The starting design is a nanobody set against an aspartyl-tRNA synthetase from Alphaproteobacteria, possibly just one domain of the enzyme. All structures and binding effects here come from computation, with nothing measured.

Target: MAIRHLAAAAVSLALAGAACAAESRGPVTNLPLPRYVSMKAATGNVRRGPSLTHKIDWVFKRRGMPLEITAEYGHWRRVQDRDGAGGWVHYALLSGVRTVLVEEDMLTVHARPDTRAPVTAAFELGVVARLGECETEWCEISAGGYSGWAPKKKLWGVAPDELRE

Starting design: QVQLVESGGGSVQPGESLRLSCQASGRISRFMVMAWYRQAPGKQRELVARITNSDFEIYGDSAWGRFTISRDNTRNTVYLQMTSLNVEDTAVYYCNGSIYDPELRKNINNYWGRGTQVTVSS

Modelled complex:
Amino acid sequence: MAIRHLAAAAVSLALAGAACAAESRGPVTNLPLPRYVSMKAATGNVRRGPSLTHKIDWVFKRRGMPLEITAEYGHWRRVQDRDGAGGWVHYALLSGVRTVLVEEDMLTVHARPDTRAPVTAAFELGVVARLGECETEWCEISAGGYSGWAPKKKLWGVAPDELRE
Amino acid sequence: QVQLVESGGGSVQPGESLRLSCQASGRISRFMVMAWYRQAPGKQRELVARITNSDFEIYGDSAWGRFTISRDNTRNTVYLQMTSLNVEDTAVYYCNGSIYDPELRKNINNYWGRGTQVTVSS
Repeated sequence: MAIRHLAAAAVSLALAGAACAAESRGPVTNLPLPRYVSMKAATGNVRRGPSLTHKIDWVFKRRGMPLEITAEYGHWRRVQDRDGAGGWVHYALLSGVRTVLVEEDMLTVHARPDTRAPVTAAFELGVVARLGECETEWCEISAGGYSGWAPKKKLWGVAPDELRE
Repeated sequence: QVQLVESGGGSVQPGESLRLSCQASGRISRFMVMAWYRQAPGKQRELVARITNSDFEIYGDSAWGRFTISRDNTRNTVYLQMTSLNVEDTAVYYCNGSIYDPELRKNINNYWGRGTQVTVSS
């Protein structure tokens, strides 16, 4: 009877492998997971689970802050901030408008995606900027009426291989 | 080496207010994130509030609505304004500053103050 138990375990592992493939897209929206979004609301409750009855662990405060969605369930999205703080929020608190955090103080941005191109601005550490076009290594960002191209590795809120037109 | 020194702790009665201050020996604008943590006797250290250079604020459930974090880069100081204090707020409160490494995508070089005691009792 040991052989039959071992065969049942192997079948279970194969089904688990198929479930891992589904992790690349959200089961509710069919959009990529993980993916970046931003805070639409000025404040938002962040809960342990995907319903109003779950404990609030955090309250997030700042319109436009970039967040990463890592899971979906009904009207709820599991998010985390740059530092890994997060939980479940109602989807109405989130926007598909893309923003990034500047991760280098006085980050120079350029007229073209090239370090030799003219500098158009310098952004302070922690600035929240609107995300524009992205190439392989560079994204265009804008804040405070200034814009320019910055290396992706100096930004939080955009995937390393993400392209945007 | 940046040092963080907390002050403003003390003993108060339930319902009263305190303002904690965290003075840095260097520029706090270099920290991506500044935070207040607390640790009550026999409990794990927990995040009370966090603030970024862009004023993104995160509050723990017990702090929301009663506590306000703020920062003053010109004075190199982070504050925690605490109101409506209750007995469960009794703890040592710690200031924390974090530098983010974008290549590792992680906070590094965490700096901690020594803590300031807050005691709420009738």

Numbering runs sequentially along each chain, without an antibody scheme. The binder's CDR2 lies along a target strand, with E57 and Y59 hydrogen-bonding backbone to backbone with target K61 and V59. Framework residues L47, D61 and W64 extend this surface, while CDR1 and CDR3 reach loops around target R82 and E103. The starting design is the first working design.

What happens with D to K at position 55, P to I at position 102 and R to G at position 105?

Prediction: The candidate ranks worse. CDR2 residue D55 only grazes target K61 and R62, where lysine might be repelled. In CDR3, P102 and R105 touch the target lightly, and replacing them could loosen the loop. The candidate cannot be placed reliably, so these are guesses.

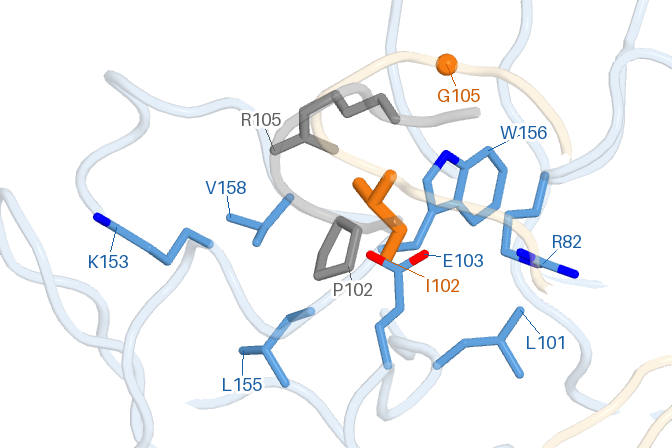
Positions 102 and 105, overlaid on the earlier pose near target E103 and W156, show old side chains in gray, new in orange and target residues in blue. The close-ups each come from a single predicted structure, whose polar contacts are dashed; only those that persist from model to model count as bonds in the text.

How does CDR2 take T to P at position 52 and Y to D at position 59?

Prediction: Affinity falls steeply, and the pose becomes uncertain. Binder T52 brushes target M65, and Y59 pairs with the target strand. Proline removes a backbone hydrogen-bond donor and aspartate is a poor strand former, so either could disturb this region.

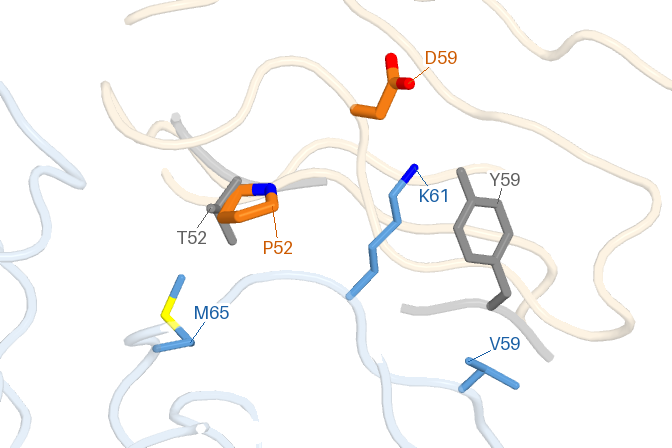
Proline 52 and aspartate 59 are overlaid on the earlier pose near target V59, K61 and M65.

What about F to H at position 56 with Y to F at position 59?

Prediction: The modelled interface deteriorates badly, leaving no dependable pose. Binder F56 nestles among target F60, K61, R62, M65 and D81, a space that histidine may fill less well. Position 59 also loses its hydroxyl, and the effects cannot be separated.

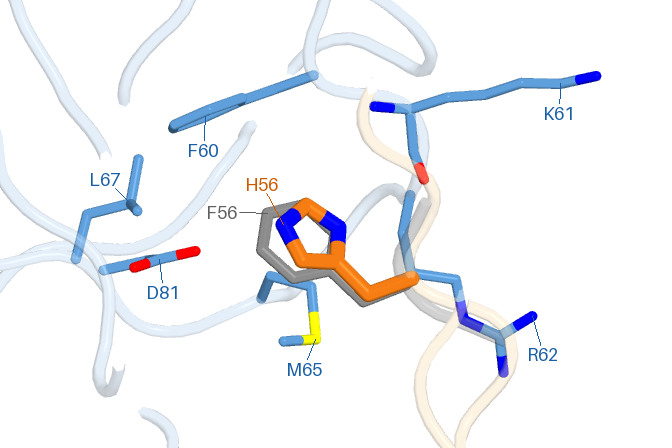
The edit F to H at position 56 appears among target F60, R62, M65 and D81.

Does it matter if the binder takes F to Y at position 31 and R to S at position 105?

Prediction: The rank hardly moves, and the working design stays. In CDR1, F31 just reaches target L125, whereas tyrosine rests against it and hydrogen-bonds to target R82 and E103. Serine 105 gives up arginine's faint contact with target L155 and W156. The pose also changes, so the new bonds are not simply additions to the old interface.

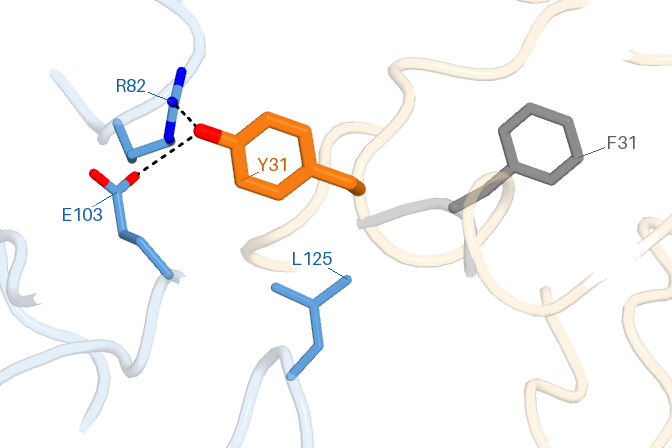
The edit F to Y at position 31 is drawn with target R82, E103 and L125.

What follows from R to W at position 50, I to L at position 58 and Y to H at position 100?

Prediction: A much weaker binder is expected, with no clear placement. In CDR2, R50 forms salt bridges with target D81 and D83 that tryptophan cannot make, and I58 lies against target W58 and F60. In CDR3, Y100 hydrogen-bonds to target E103. Lost charge pairing is plausible, but no edit is isolated.

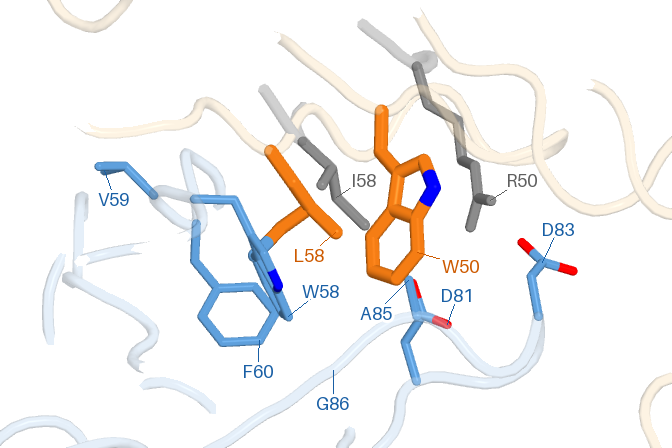
Tryptophan 50 and leucine 58 are shown with target W58, F60, D81 and D83.

What does Y to E at position 59 do alone?

Prediction: This candidate ranks worse and lacks a reliable pose. Binder Y59 bonds to target V59 through its backbone, which glutamate also has, so the contacts do not explain the drop. The site may prefer a less polar side chain.

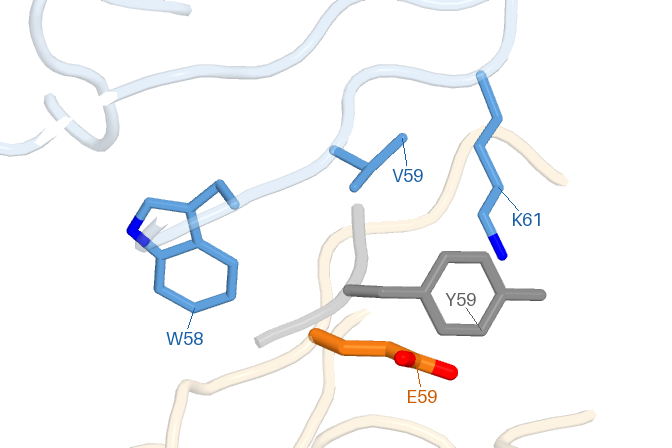
The edit Y to E at position 59 appears beside target W58, V59 and K61.

How do R to E at position 50 and N to D at position 107 fare?

Prediction: They strongly destabilize the complex, and its arrangement is unresolved. Binder R50 and CDR3 residue N107 both engage target D83. Placing acids at both positions probably turns attraction into repulsion.

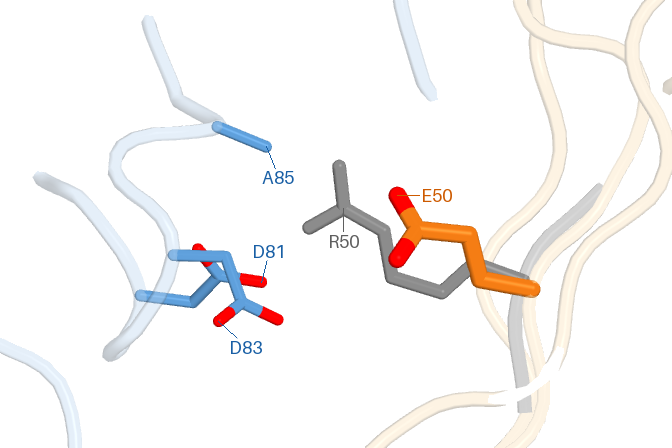
Glutamate 50 is overlaid on the earlier pose near target D81 and D83.

What comes of F to Y at position 56?

Prediction: Affinity rises sharply, and this becomes the working design. The ring still sits against target F60, R62, M65 and D81, though no longer K61, and its new hydroxyl hydrogen-bonds to D81. Tyrosine appears to suit a pocket that combines nonpolar walls with an acidic partner.

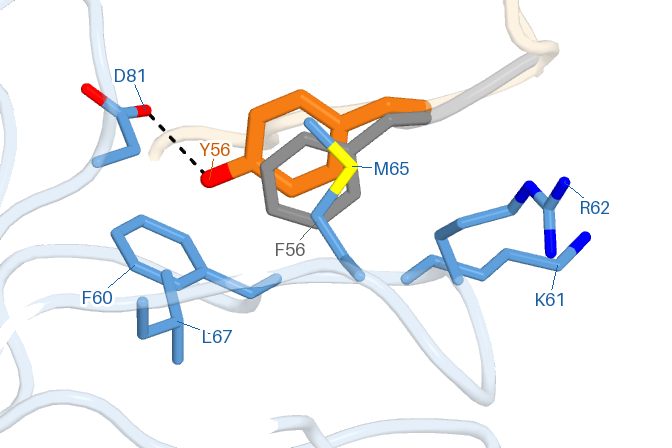
The edit F to Y at position 56 is shown among target F60, R62, M65 and D81.

What is the effect of S to D at position 54, Y to D at position 100 and R to Y at position 105?

Prediction: The candidate ranks far worse, with its position in doubt. Binder S54 hydrogen-bonds to target R62 and G126, and Y100 to target E103. In the working design, R105 now forms a salt bridge with that glutamate and bonds to the backbone of target K153 and L155. Removing this positive charge while adding an acid nearby may be costly.

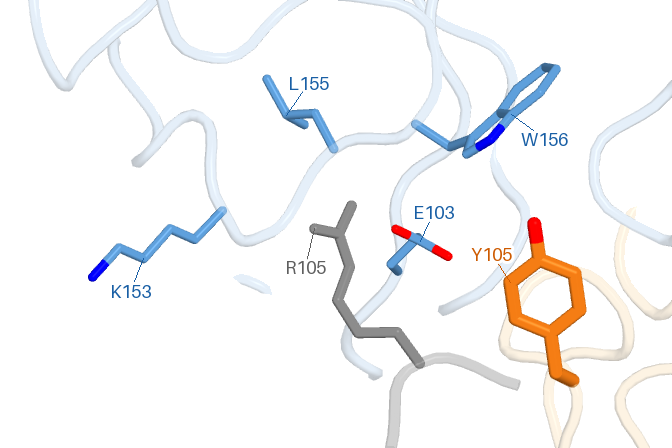
Tyrosine 105 is overlaid on the earlier pose near target E103, K153 and L155.

Does D to S at position 101 make a difference?

Prediction: Affinity is essentially unchanged, and the edit is not kept. Neither side chain at this CDR3 position holds a lasting target contact. Nearby, binder P102 settles against target E103 and the binder's own E103 pairs with target K154, while binder N107 loses its bonds to target R82 and D83. These shifts may offset each other.

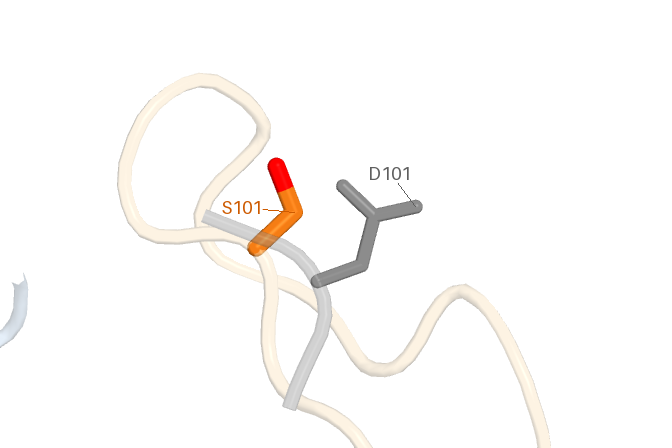
The edit D to S at position 101 has no target residue close enough to draw.

Where do S to H at position 54, Y to F at position 56 and Y to E at position 59 lead?

Prediction: The modelled interface deteriorates severely, and no pose is convincing. Phenylalanine removes the hydroxyl that bonds to target D81, and glutamate 59 has already ranked worse alone. Histidine may also crowd serine's place by target G126.

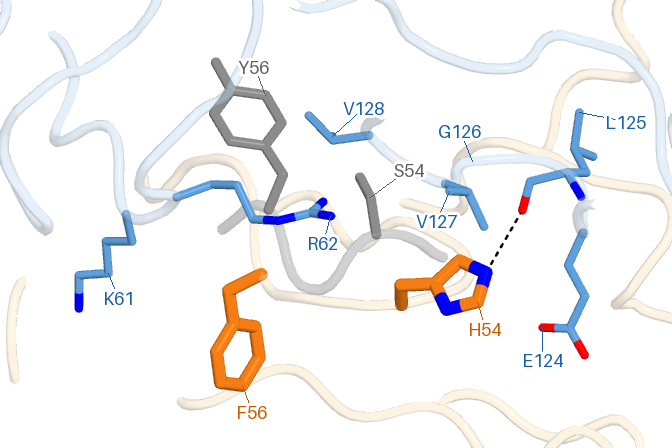
Histidine 54 and phenylalanine 56 are drawn with target K61, R62 and G126.

What if the binder carries R to I at position 50 and R to N at position 105?

Prediction: Expect a far weaker binder, whose placement is uncertain. The arginines pair with target D81, D83 and E103. Neither replacement is charged, which probably leaves this acidic surface poorly matched.

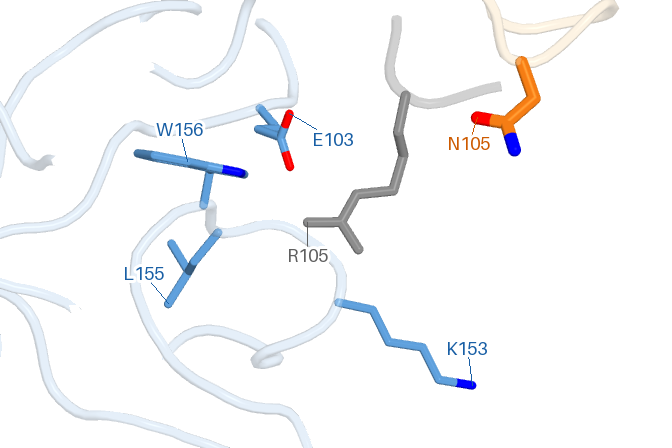
Asparagine 105 is overlaid on the earlier pose near target E103, K153 and L155.

How about M to Q at position 32 with Y to N at position 59?

Prediction: Affinity drops a long way, and the pose cannot be trusted. In the starting design, CDR1 residue M32 leans on target R82, L125 and G126. Both replacements are more polar, and asparagine may also weaken the strand pairing with target V59. Either edit could be responsible.

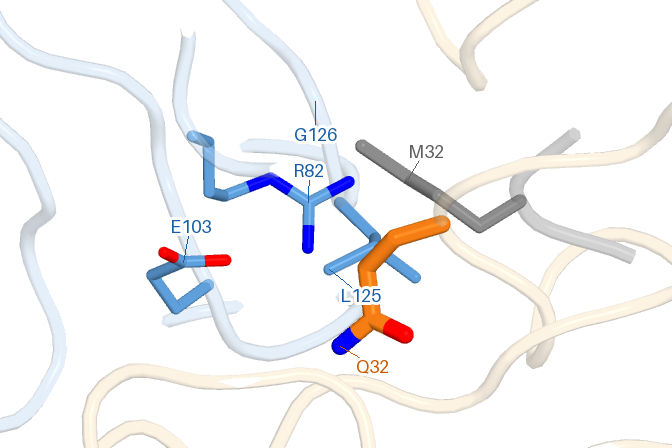
The edit M to Q at position 32 appears near target R82, L125 and G126.

What results from D to S at position 55, E to D at position 57 and P to Y at position 102?

Prediction: The complex is greatly destabilized, with no settled geometry. Binder D55 and P102 are peripheral, but E57 holds target K61 through backbone bonding, side-chain packing and a salt bridge. Aspartate keeps the charge yet may lack the reach, though the other edits could contribute.

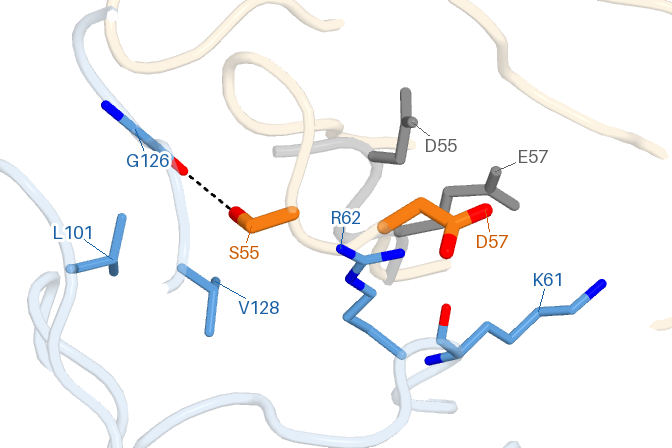
Serine 55 and aspartate 57 are shown with target K61 and R62.

How does the interface respond to N to W at position 107?

Prediction: It deteriorates markedly, and the binder has no reliable placement. Binder N107 hydrogen-bonds to target R82 and D83. Tryptophan lacks that compact amide and is probably too bulky for this polar spot.

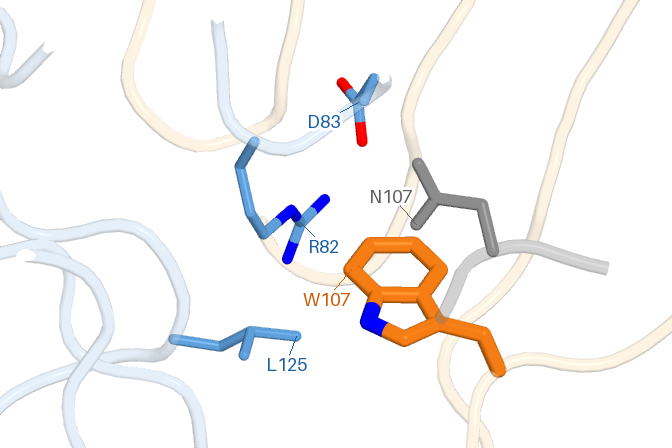
Tryptophan 107 is overlaid on the earlier pose near target R82 and D83.

What do S to L at position 54 and I to M at position 58 bring?

Prediction: The candidate ranks much worse, its pose again doubtful. Leucine cannot replace serine's hydrogen bond to the backbone of target G126. Flexible methionine may also fit target W58 and F60 less snugly than branched isoleucine.

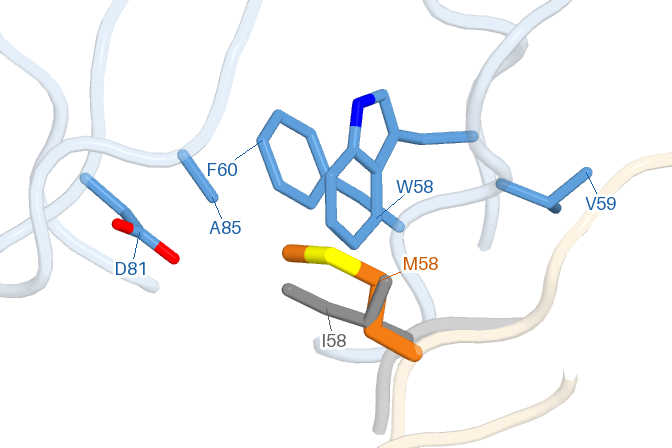
The edit I to M at position 58 is drawn beside target W58 and F60.

What happens with Y to I at position 59 and Y to R at position 100?

Prediction: The candidate ranks better, and both edits enter the working design. Isoleucine, a good strand former, keeps the backbone bond to target V59. Arginine replaces tyrosine's hydrogen bond to target E103 with a salt bridge, despite lying against the like-charged target R82. Elsewhere, binder D61 gains a backbone bond to target D57 and P102 meets target E103, while R50 loses its bridge to target D83. Neither edit can be credited alone.

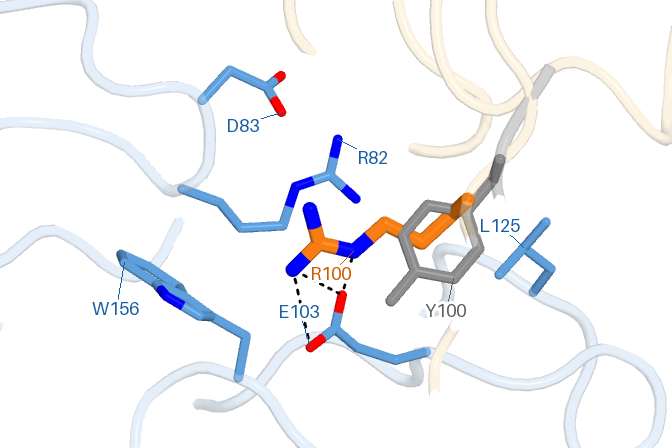
The edit Y to R at position 100 appears with target R82, D83 and E103.

How do M to S at position 32, V to A at position 33 and T to S at position 52 fare?

Prediction: A stronger binder is expected, and the working design takes all these edits. By now, binder M32 and T52 have no persistent target contact, and V33 only skims target R82 and D83. Of the replacements, just serine 32 brushes the target, at R82. Binder R50 regains target D83 and I59 leans on target K61, while N107 loses its bond to D83. Smaller side chains may let neighbors settle, but direct contacts do not explain the gain.

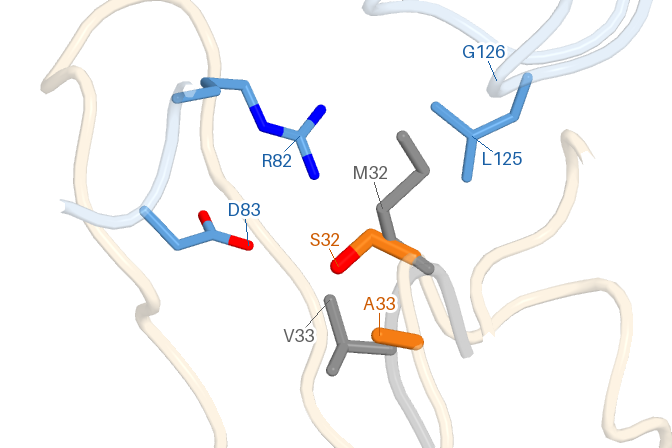
Serine 32 and alanine 33 are shown near target R82, D83 and L125.

This last candidate is the overall best. It ranks far better than the start and has a confidently modelled interface.

Final design: QVQLVESGGGSVQPGESLRLSCQASGRISRFSAMAWYRQAPGKQRELVARISNSDYEIIGDSAWGRFTISRDNTRNTVYLQMTSLNVEDTAVYYCNGSIRDPELRKNINNYWGRGTQVTVSS

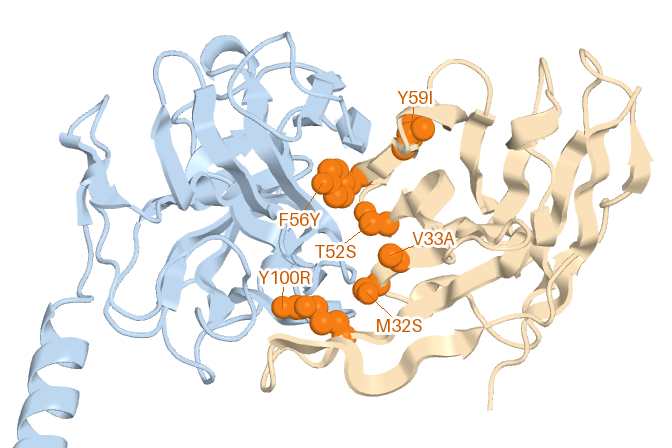
The final complex shows the target in pale blue, the binder in pale orange and side chains that differ from the start as orange spheres.

For this target, the predictions favor a CDR2 that pairs with the strand at target V59 and K61. The clearest preference is tyrosine at binder position 56, filling the pocket and bonding to target D81. Around it, the best design keeps serine at 54, glutamate at 57 for target K61, and isoleucines at 58 and 59, with framework L47 and W64 adding nonpolar contact. Arginines at binder positions 50, 100 and 105 meet target D83 and E103, and small residues suit 32, 33 and 52 when introduced together.

The predictions disfavor glutamate at binder position 59 and tryptophan at 107. Less certainly, because these edits come in groups, they argue against losing arginine 50, enlarging serine 54, shortening glutamate 57, or placing acids opposite the target's acidic patch.